An arginine on one of the target's strands stood out at this site, lying close in sequence to three aspartates and touching three residues of the starting binder. The target was an antirepressor protein C-terminal domain-containing protein from Acetobacter, possibly a single domain of it, and the binder was a nanobody. All structures and binding outcomes described here were computed, and none was measured.

Target sequence: MPLSQFTRAAHANGFIFKQNGKWNAYSDKVKAGYCYVKFHPYRDRDGDERFSPQVFFTPKGITRLVKITGQH

Starting nanobody: QVQLQESGGGLVQAGGSLRLSCAASGRTNILMFMGWFRQAPGKEREFVTAIALLAGLTNYADSVKGRFTISRDNAKNTAYLQMNSLKPEDTAVYYCAGGGGVFSRKQSDFDYWGQGTQVTVSS

Modelled complex:
């Protein structure tokens, strides 16, 4: 499954959401073991350290989403 | 919509300790981090500390490092601020804050706010 198709399916099925321009995972999906979120440091234009979220899917999460979309 | 409610504020002598709590309710599954800002009379609201709820990453203002500790209980959707070695300069209204985007020290990156709880440190 292409990455863009996977992201669209994950959003449509309540795994991830976009807030303030960033993808994050719903905490219930993280607690269920489908996803996790890592924060990566960067500096903005003003030199202030900020941490951008990145969502990762576990094998369990991928299997669940594939099952929901009917792609076996 | 996320609602935040602080508790635990009060009057304490310098050198003392106080523990604040912030309980989150509502759509808490979009709440990725919680923290504390404070505002003294006539001053700008300033960052104190924050924690990424699932990842456990913490951030502390330099003025509170070593004296304040943030923690969370994810089962209760609650963050705690343990304040030790309190100084009169710590006197302020303490606001719980939360968000779900970029994690930072900036007030503008926090989407949800409590009503505030007064902390007064007497000399």
């Amino acid at each position: 499954m292409p990455l863009s198709q996977f992201t669209r399916a994950a959003h449509a099925n309540g795994f991830i959401f976009k807030q303030n321009g960033k993808w994050n995972a719903y905490s219930d999906k993280v607690k269920a073991g489908y996803c996790y979120v890592k924060f990566h440091p960067y500096r903005d234009r003003d030199g202030d350290e900020r941490f951008s979220p990145q969502v990762f899917f576990t094998p369990k999460g991928i299997t669940r989403l594939v099952k929901i979309t009917g792609q076996h | 919509q996320v609602q935040l409610q602080e508790s635990g504020g009060g009057l304490v002598q310098a050198g003392g300790s106080l523990r604040l709590s912030c309980a989150a309710s509502g759509r808490t599954n979009i709440l990725m981090f919680m923290g504390w800002f404070r505002q003294a009379p006539g001053k700008e609201r300033e960052f104190v500390t924050a924690i990424a709820l699932l990842a456990g990453l913490t951030n502390y203002a330099d003025s509170v490092k070593g004296r304040f500790t943030i923690s969370r209980d994810n089962a209760k959707n609650t963050a705690y601020l343990q304040m030790n070695s309190l100084k009169p300069e710590d006197t302020a209204v303490y606001y719980c804050a939360g968000g779900g985007g970029v994690f930072s020290r900036k007030q503008s990156d926090f989407d949800y706010w409590g009503q505030g709880t007064q902390v007064t440190v007497s000399s």

Residues were numbered sequentially along each chain, not by an antibody scheme. The arginine, target R50, met V102, S104 and D109 of the binder's CDR3 loop. CDR1 lay against target F17, Y26 and their neighbours, while CDR2 reached target S27, V30 and F51. Each round altered the best design so far, called the reference.

## Round 1: L54Y/G100L

The paired changes L54Y/G100L left predicted binding about the same and were not kept. In CDR2, Y54 retained the leucine's contacts with target S27 and V30 and added K31. In CDR3, L100 added packing against target F17 and Q19. Other contacts disappeared, including the hydrogen bond from binder D111 to target Q19, so gains and losses may have cancelled.

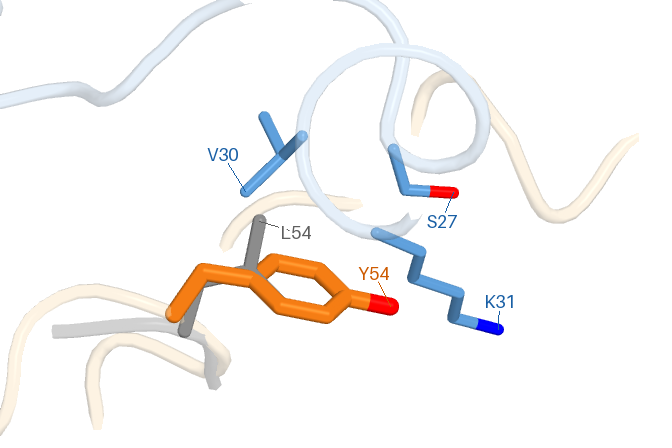
Binder L54Y beside target S27, V30 and K31, with the old side chain in gray, the new one in orange and target residues in blue. In every panel, a dashed line is a polar contact in that particular model; the discussion ignores those that don't recur across predictions.

## Round 2: N29R

With N29R in CDR1, predicted binding was stronger, and this design became the reference. Like the asparagine, the arginine rested on target Y26 and shared a backbone hydrogen bond with S27. The hydrogen bond to target D28 became a salt bridge, which plausibly helped in this design despite the nearby positive charge of target K29.

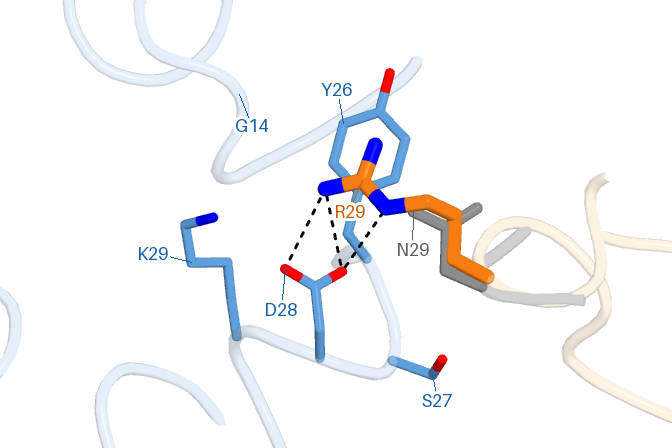
Binder N29R with target Y26, S27, D28 and K29.

## Round 3: Y112F

Y112F in CDR3 scored level with the reference and was set aside. The tyrosine only grazed target Q19 in the reference, and phenylalanine made no lasting contact, suggesting that the hydroxyl contributed little.

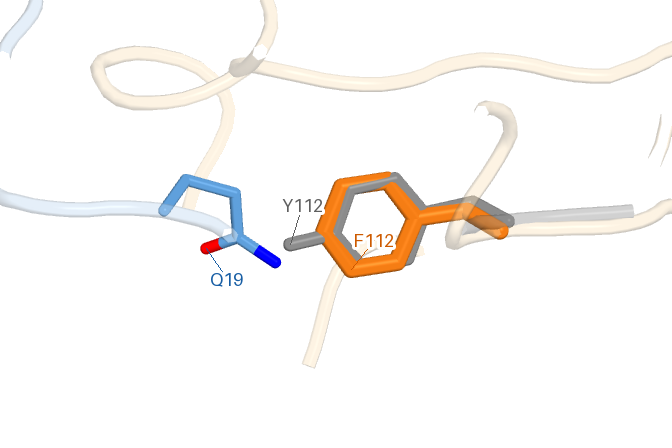
Binder Y112F and target Q19.

## Round 4: G101Y

Computed binding went down sharply with G101Y, which was discarded. This CDR3 glycine had brushed target Q19, K22, N24, F39 and P53. Tyrosine pressed against K22 and P53, but binder V102 lost target K22, and binder D111 lost target Q19 and N20. The ring probably crowded a closely fitted part of the loop.

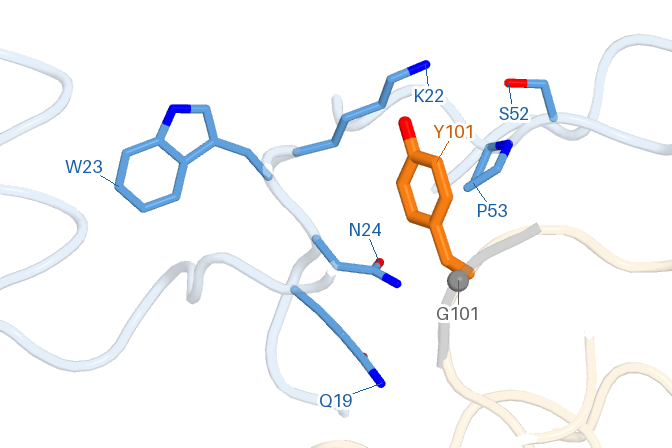
Binder G101Y among target Q19, K22, N24 and P53.

## Round 5: F103Y

F103Y made no appreciable difference to predicted binding and was not adopted. Either ring at this CDR3 position lay against target F39 and F51, with the backbone hydrogen bond to F51 intact. The added hydroxyl gained no partner.

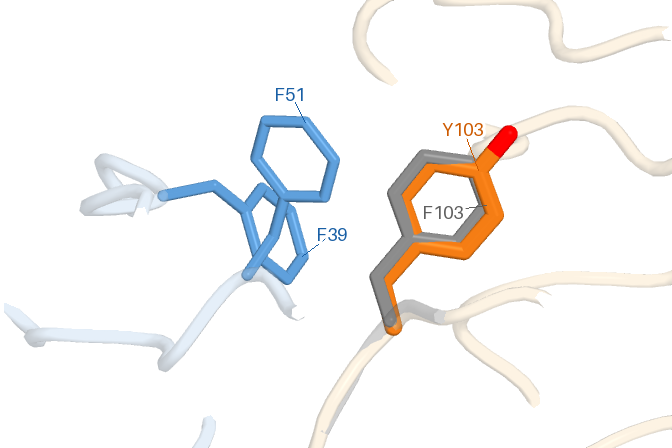
Binder F103Y with target F39 and F51.

## Round 6: S104W

The S104W design was predicted to bind far worse and was dropped. The small CDR3 serine had sat against target R50. Tryptophan may have been too bulky there, but the model could not place it reliably, so its contacts offered no explanation.

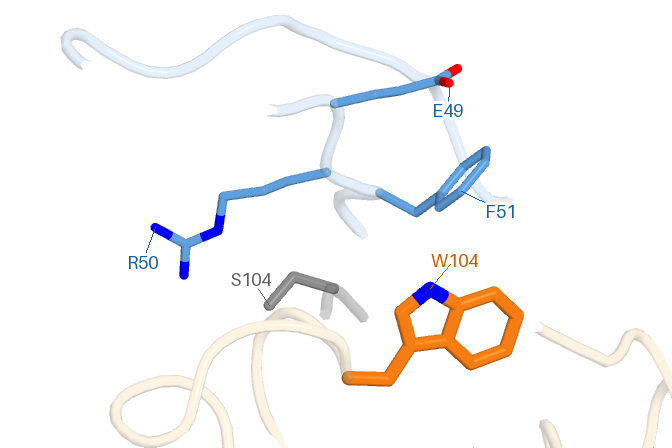
Binder S104W near target E49, R50 and F51.

## Round 7: L57E/D109M

L57E/D109M scored far below the reference and was rejected. In CDR2, glutamate gave up the leucine's hydrophobic contact with target F51. In CDR3, methionine touched target R50 but could not replace the aspartate's salt bridge. Binder F103 also lost target F39. Either change, or both, could have caused the decline.

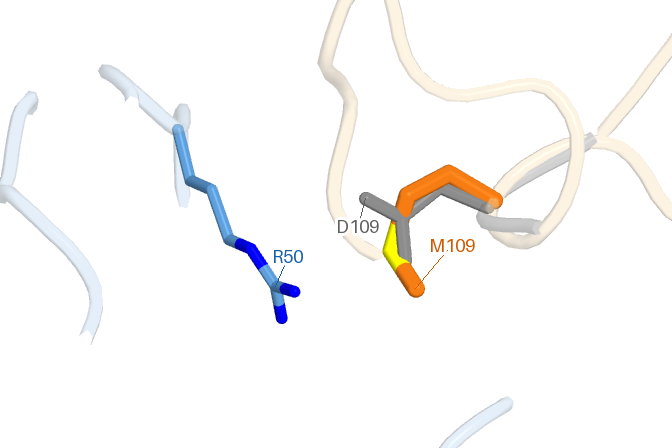
Binder D109M beside target R50.

## Round 8: I30S

Computed binding held steady with I30S in CDR1, and isoleucine was retained. Serine still touched target F17 and Y26, while binder R29 gained a backbone hydrogen bond to target S27. A large hydrophobic side chain therefore seemed optional here.

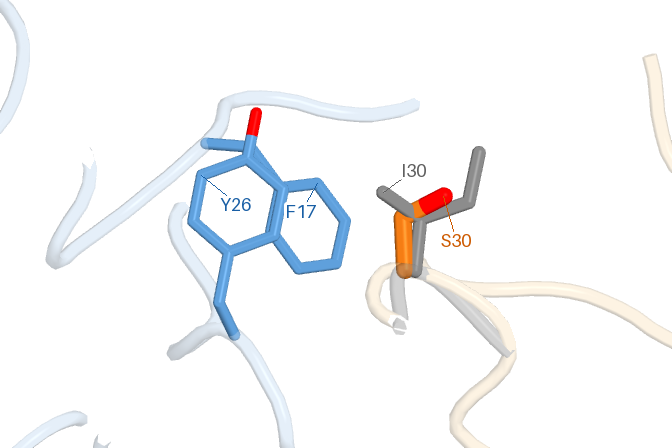
Binder I30S with target F17 and Y26.

## Round 9: R29H

Predicted binding was much weaker after R29H, so arginine stayed. Histidine remained against target Y26 but lost both the salt bridge to D28 and the backbone hydrogen bond with S27. Farther away, binder G100 switched its backbone hydrogen bond from target N24 to N20. The rigid ring apparently could not support the polar contacts that asparagine and arginine had both made.

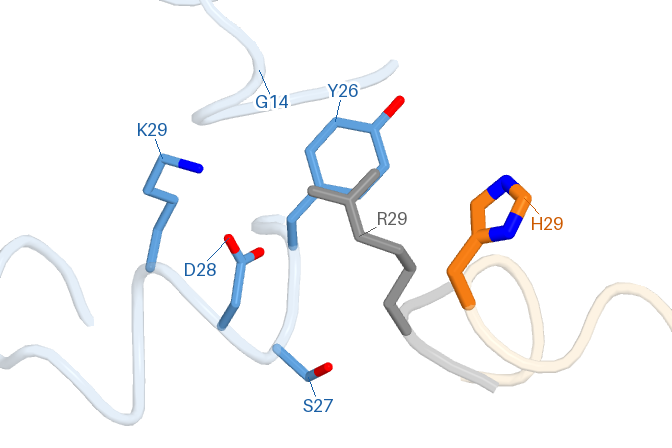
Binder R29H with target Y26, S27, D28 and K29.

## Round 10: S104H

S104H sent computed binding steeply down and was not kept. Histidine preserved the contact with target R50 and added a hydrogen bond to the backbone of E49, while binder D111 stopped packing against target Q19. These contacts did not readily explain so large a fall, although the tryptophan result also hinted at limited room.

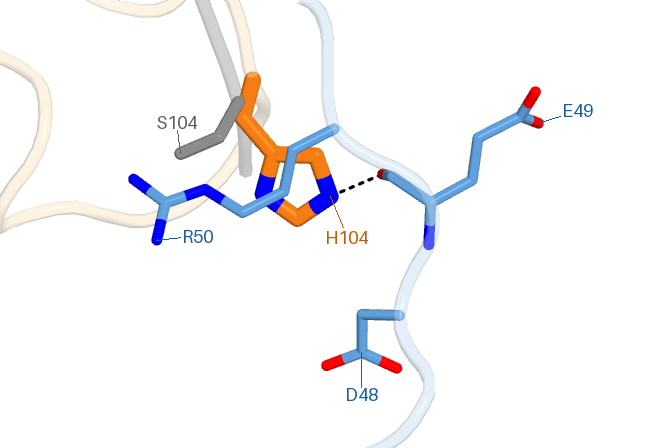
Binder S104H beside target D48, E49 and R50.

## Round 11: G56D/F103M

G56D/F103M scored above the reference, and both changes were carried forward. Position 56 in CDR2 had no persistent target contact before or after. M103 kept the contact with target F39 and the backbone hydrogen bond with F51, but no longer packed against F51. Binder M32 gained target A25, and binder L57 gained target F39. Flexible methionine may have let the loops settle, but its effect could not be separated from that of D56.

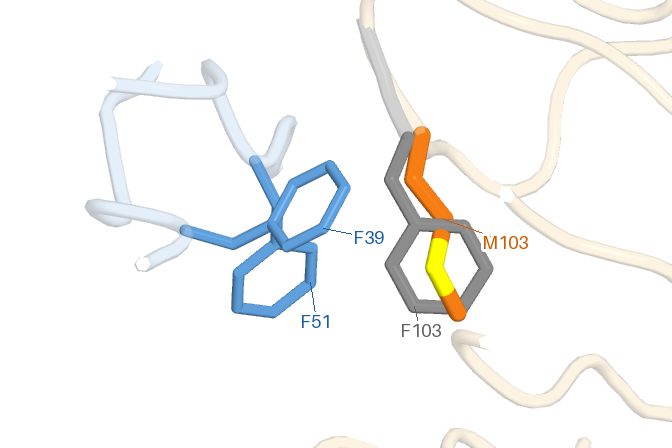
Binder F103M with target F39 and F51.

## Round 12: F110Y

The F110Y design was predicted to bind about as well as the reference, which stood. Neither ring at this CDR3 position engaged the target consistently, which probably explained why the hydroxyl mattered so little.

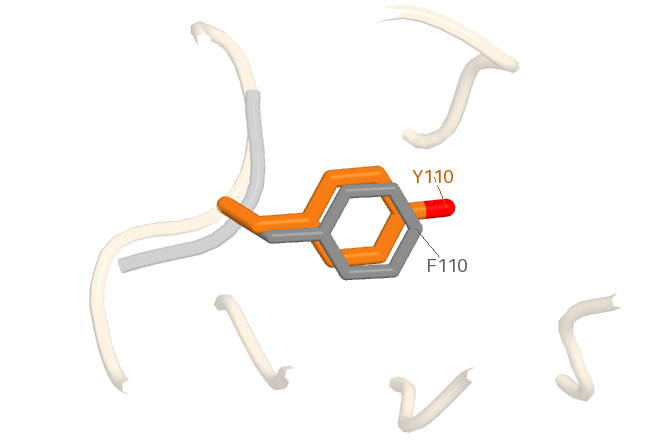
Binder F110Y, with no target residue near enough to be drawn.

## Round 13: M32Q

Computed binding went up with M32Q in CDR1, making this design the reference. Methionine had touched target F17, N24, A25 and S27. Glutamine packed only against N24, but hydrogen-bonded to the backbone of A25, suggesting that an amide suited this polar strand better. Binder L54 also gained target V37. In CDR3, the backbone hydrogen bond to target N24 passed from G100 to G101, and G100 bonded to target N20.

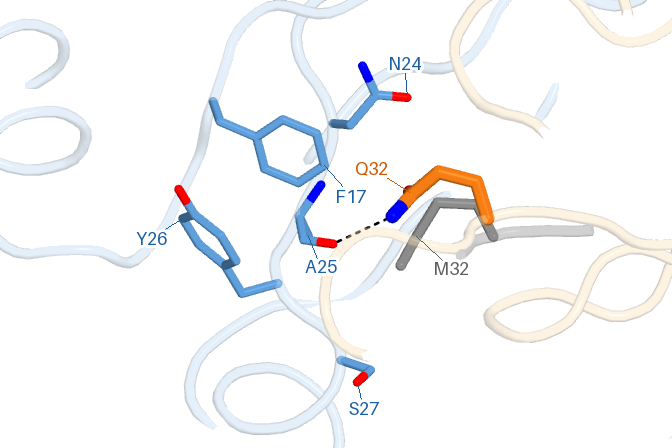
Binder M32Q among target F17, N24, A25, Y26 and S27.

## Round 14: Q32P

Q32P scored far below the reference and was discarded. Proline still touched target N24, but the hydrogen bond to target A25 vanished, as did the one between binder G101 and target N24. Proline has no hydrogen bond donor and restricts the backbone, and both properties may have contributed.

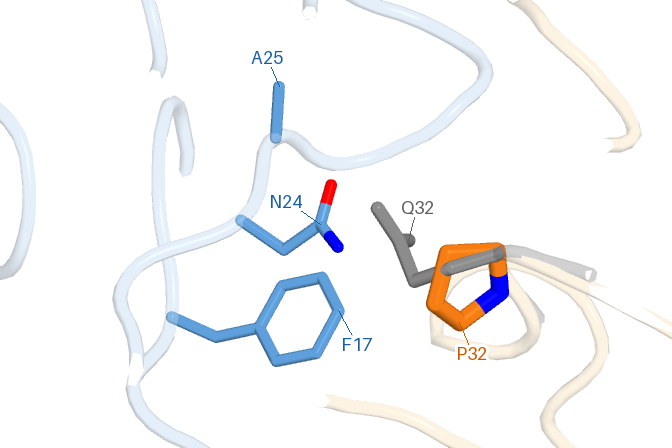
Binder Q32P with target F17, N24 and A25.

## Round 15: R29N

The reversion R29N left predicted binding essentially unchanged, and the reference kept arginine. Asparagine held the contacts with target Y26 and S27 and again hydrogen-bonded to D28. The advantage of arginine in round 2 thus seemed to depend on the surrounding design, with a neutral partner for D28 now sufficient.

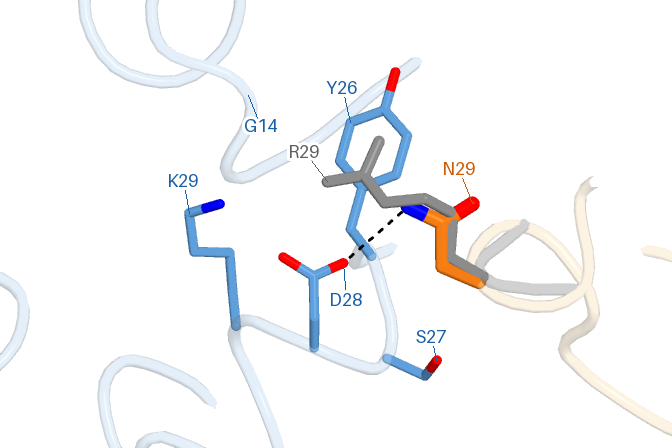
Binder R29N with target Y26, S27, D28 and K29.

## Round 16: G101A/S104I

With G101A/S104I in CDR3, the nanobody was predicted to bind much worse, and neither change was kept. A101 touched target Q19 but lost the glycine's backbone hydrogen bond to N24, and binder G100 lost its bond to target N20. I104 lay against target R50, as serine had. Earlier enlargements at each position had also fared badly, so crowding at either was plausible.

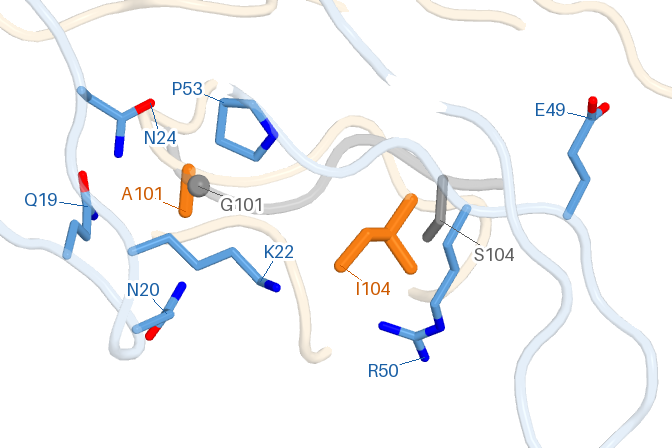
Binder G101A/S104I with target Q19, N20, N24, E49 and R50.

## Round 17: G100I

G100I scored on a par with the reference and was not adopted. Isoleucine kept the backbone hydrogen bond to target N20 and added packing against F17, Q19 and N24. As in round 1, binder D111 lost its hydrogen bond to target Q19, perhaps offsetting the gain.

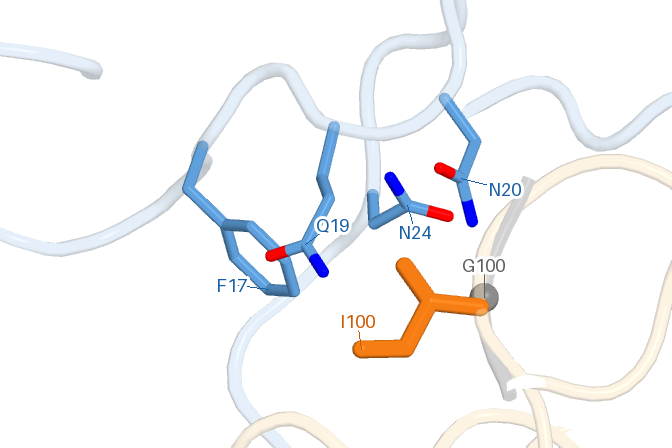
Binder G100I among target F17, Q19, N20 and N24.

## The resulting design and the target's preferences

The best design came from round 13. It carried N29R/M32Q/G56D/F103M, had a confidently modelled interface and was predicted to bind far better than the starting nanobody.

Final nanobody: QVQLQESGGGLVQAGGSLRLSCAASGRTRILQFMGWFRQAPGKEREFVTAIALLADLTNYADSVKGRFTISRDNAKNTAYLQMNSLKPEDTAVYYCAGGGGVMSRKQSDFDYWGQGTQVTVSS

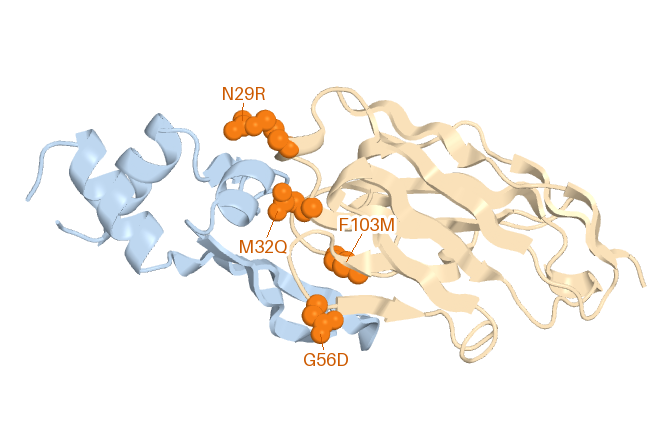
The whole final complex, with the target in pale blue, the binder in pale orange and the side chains that differ from the start as orange spheres.

In CDR1, the predictions favoured polar partners for the target: glutamine at position 32 for the backbone of target A25, and arginine or asparagine at position 29 for target D28. Proline at 32 and histidine at 29 were strongly disfavoured. CDR2 supplied a hydrophobic surface of A52, L54, A55 and L57 against target V30, V37, F39 and F51. Binder position 103 accepted methionine or an aromatic ring against target F39 while its backbone paired with F51, and methionine was tested only alongside D56.

Elsewhere in CDR3, the predictions favoured glycine at 101 and serine at 104, since every design that enlarged either scored far lower. Charged and polar contacts completed the interface: binder K106 with target D44, D46 and D48, binder D109 with target R50, and binder D111 with target Q19 and N20. K106 and D111 were never varied, but removing the charge at 109 while adding one at 57 greatly weakened predicted binding. Binder positions 30, 54, 100, 110 and 112 tolerated the changes tried without benefit. Overall, the predictions favoured well-placed hydrogen bonds and small residues at the closely fitted points of CDR3 over added bulk.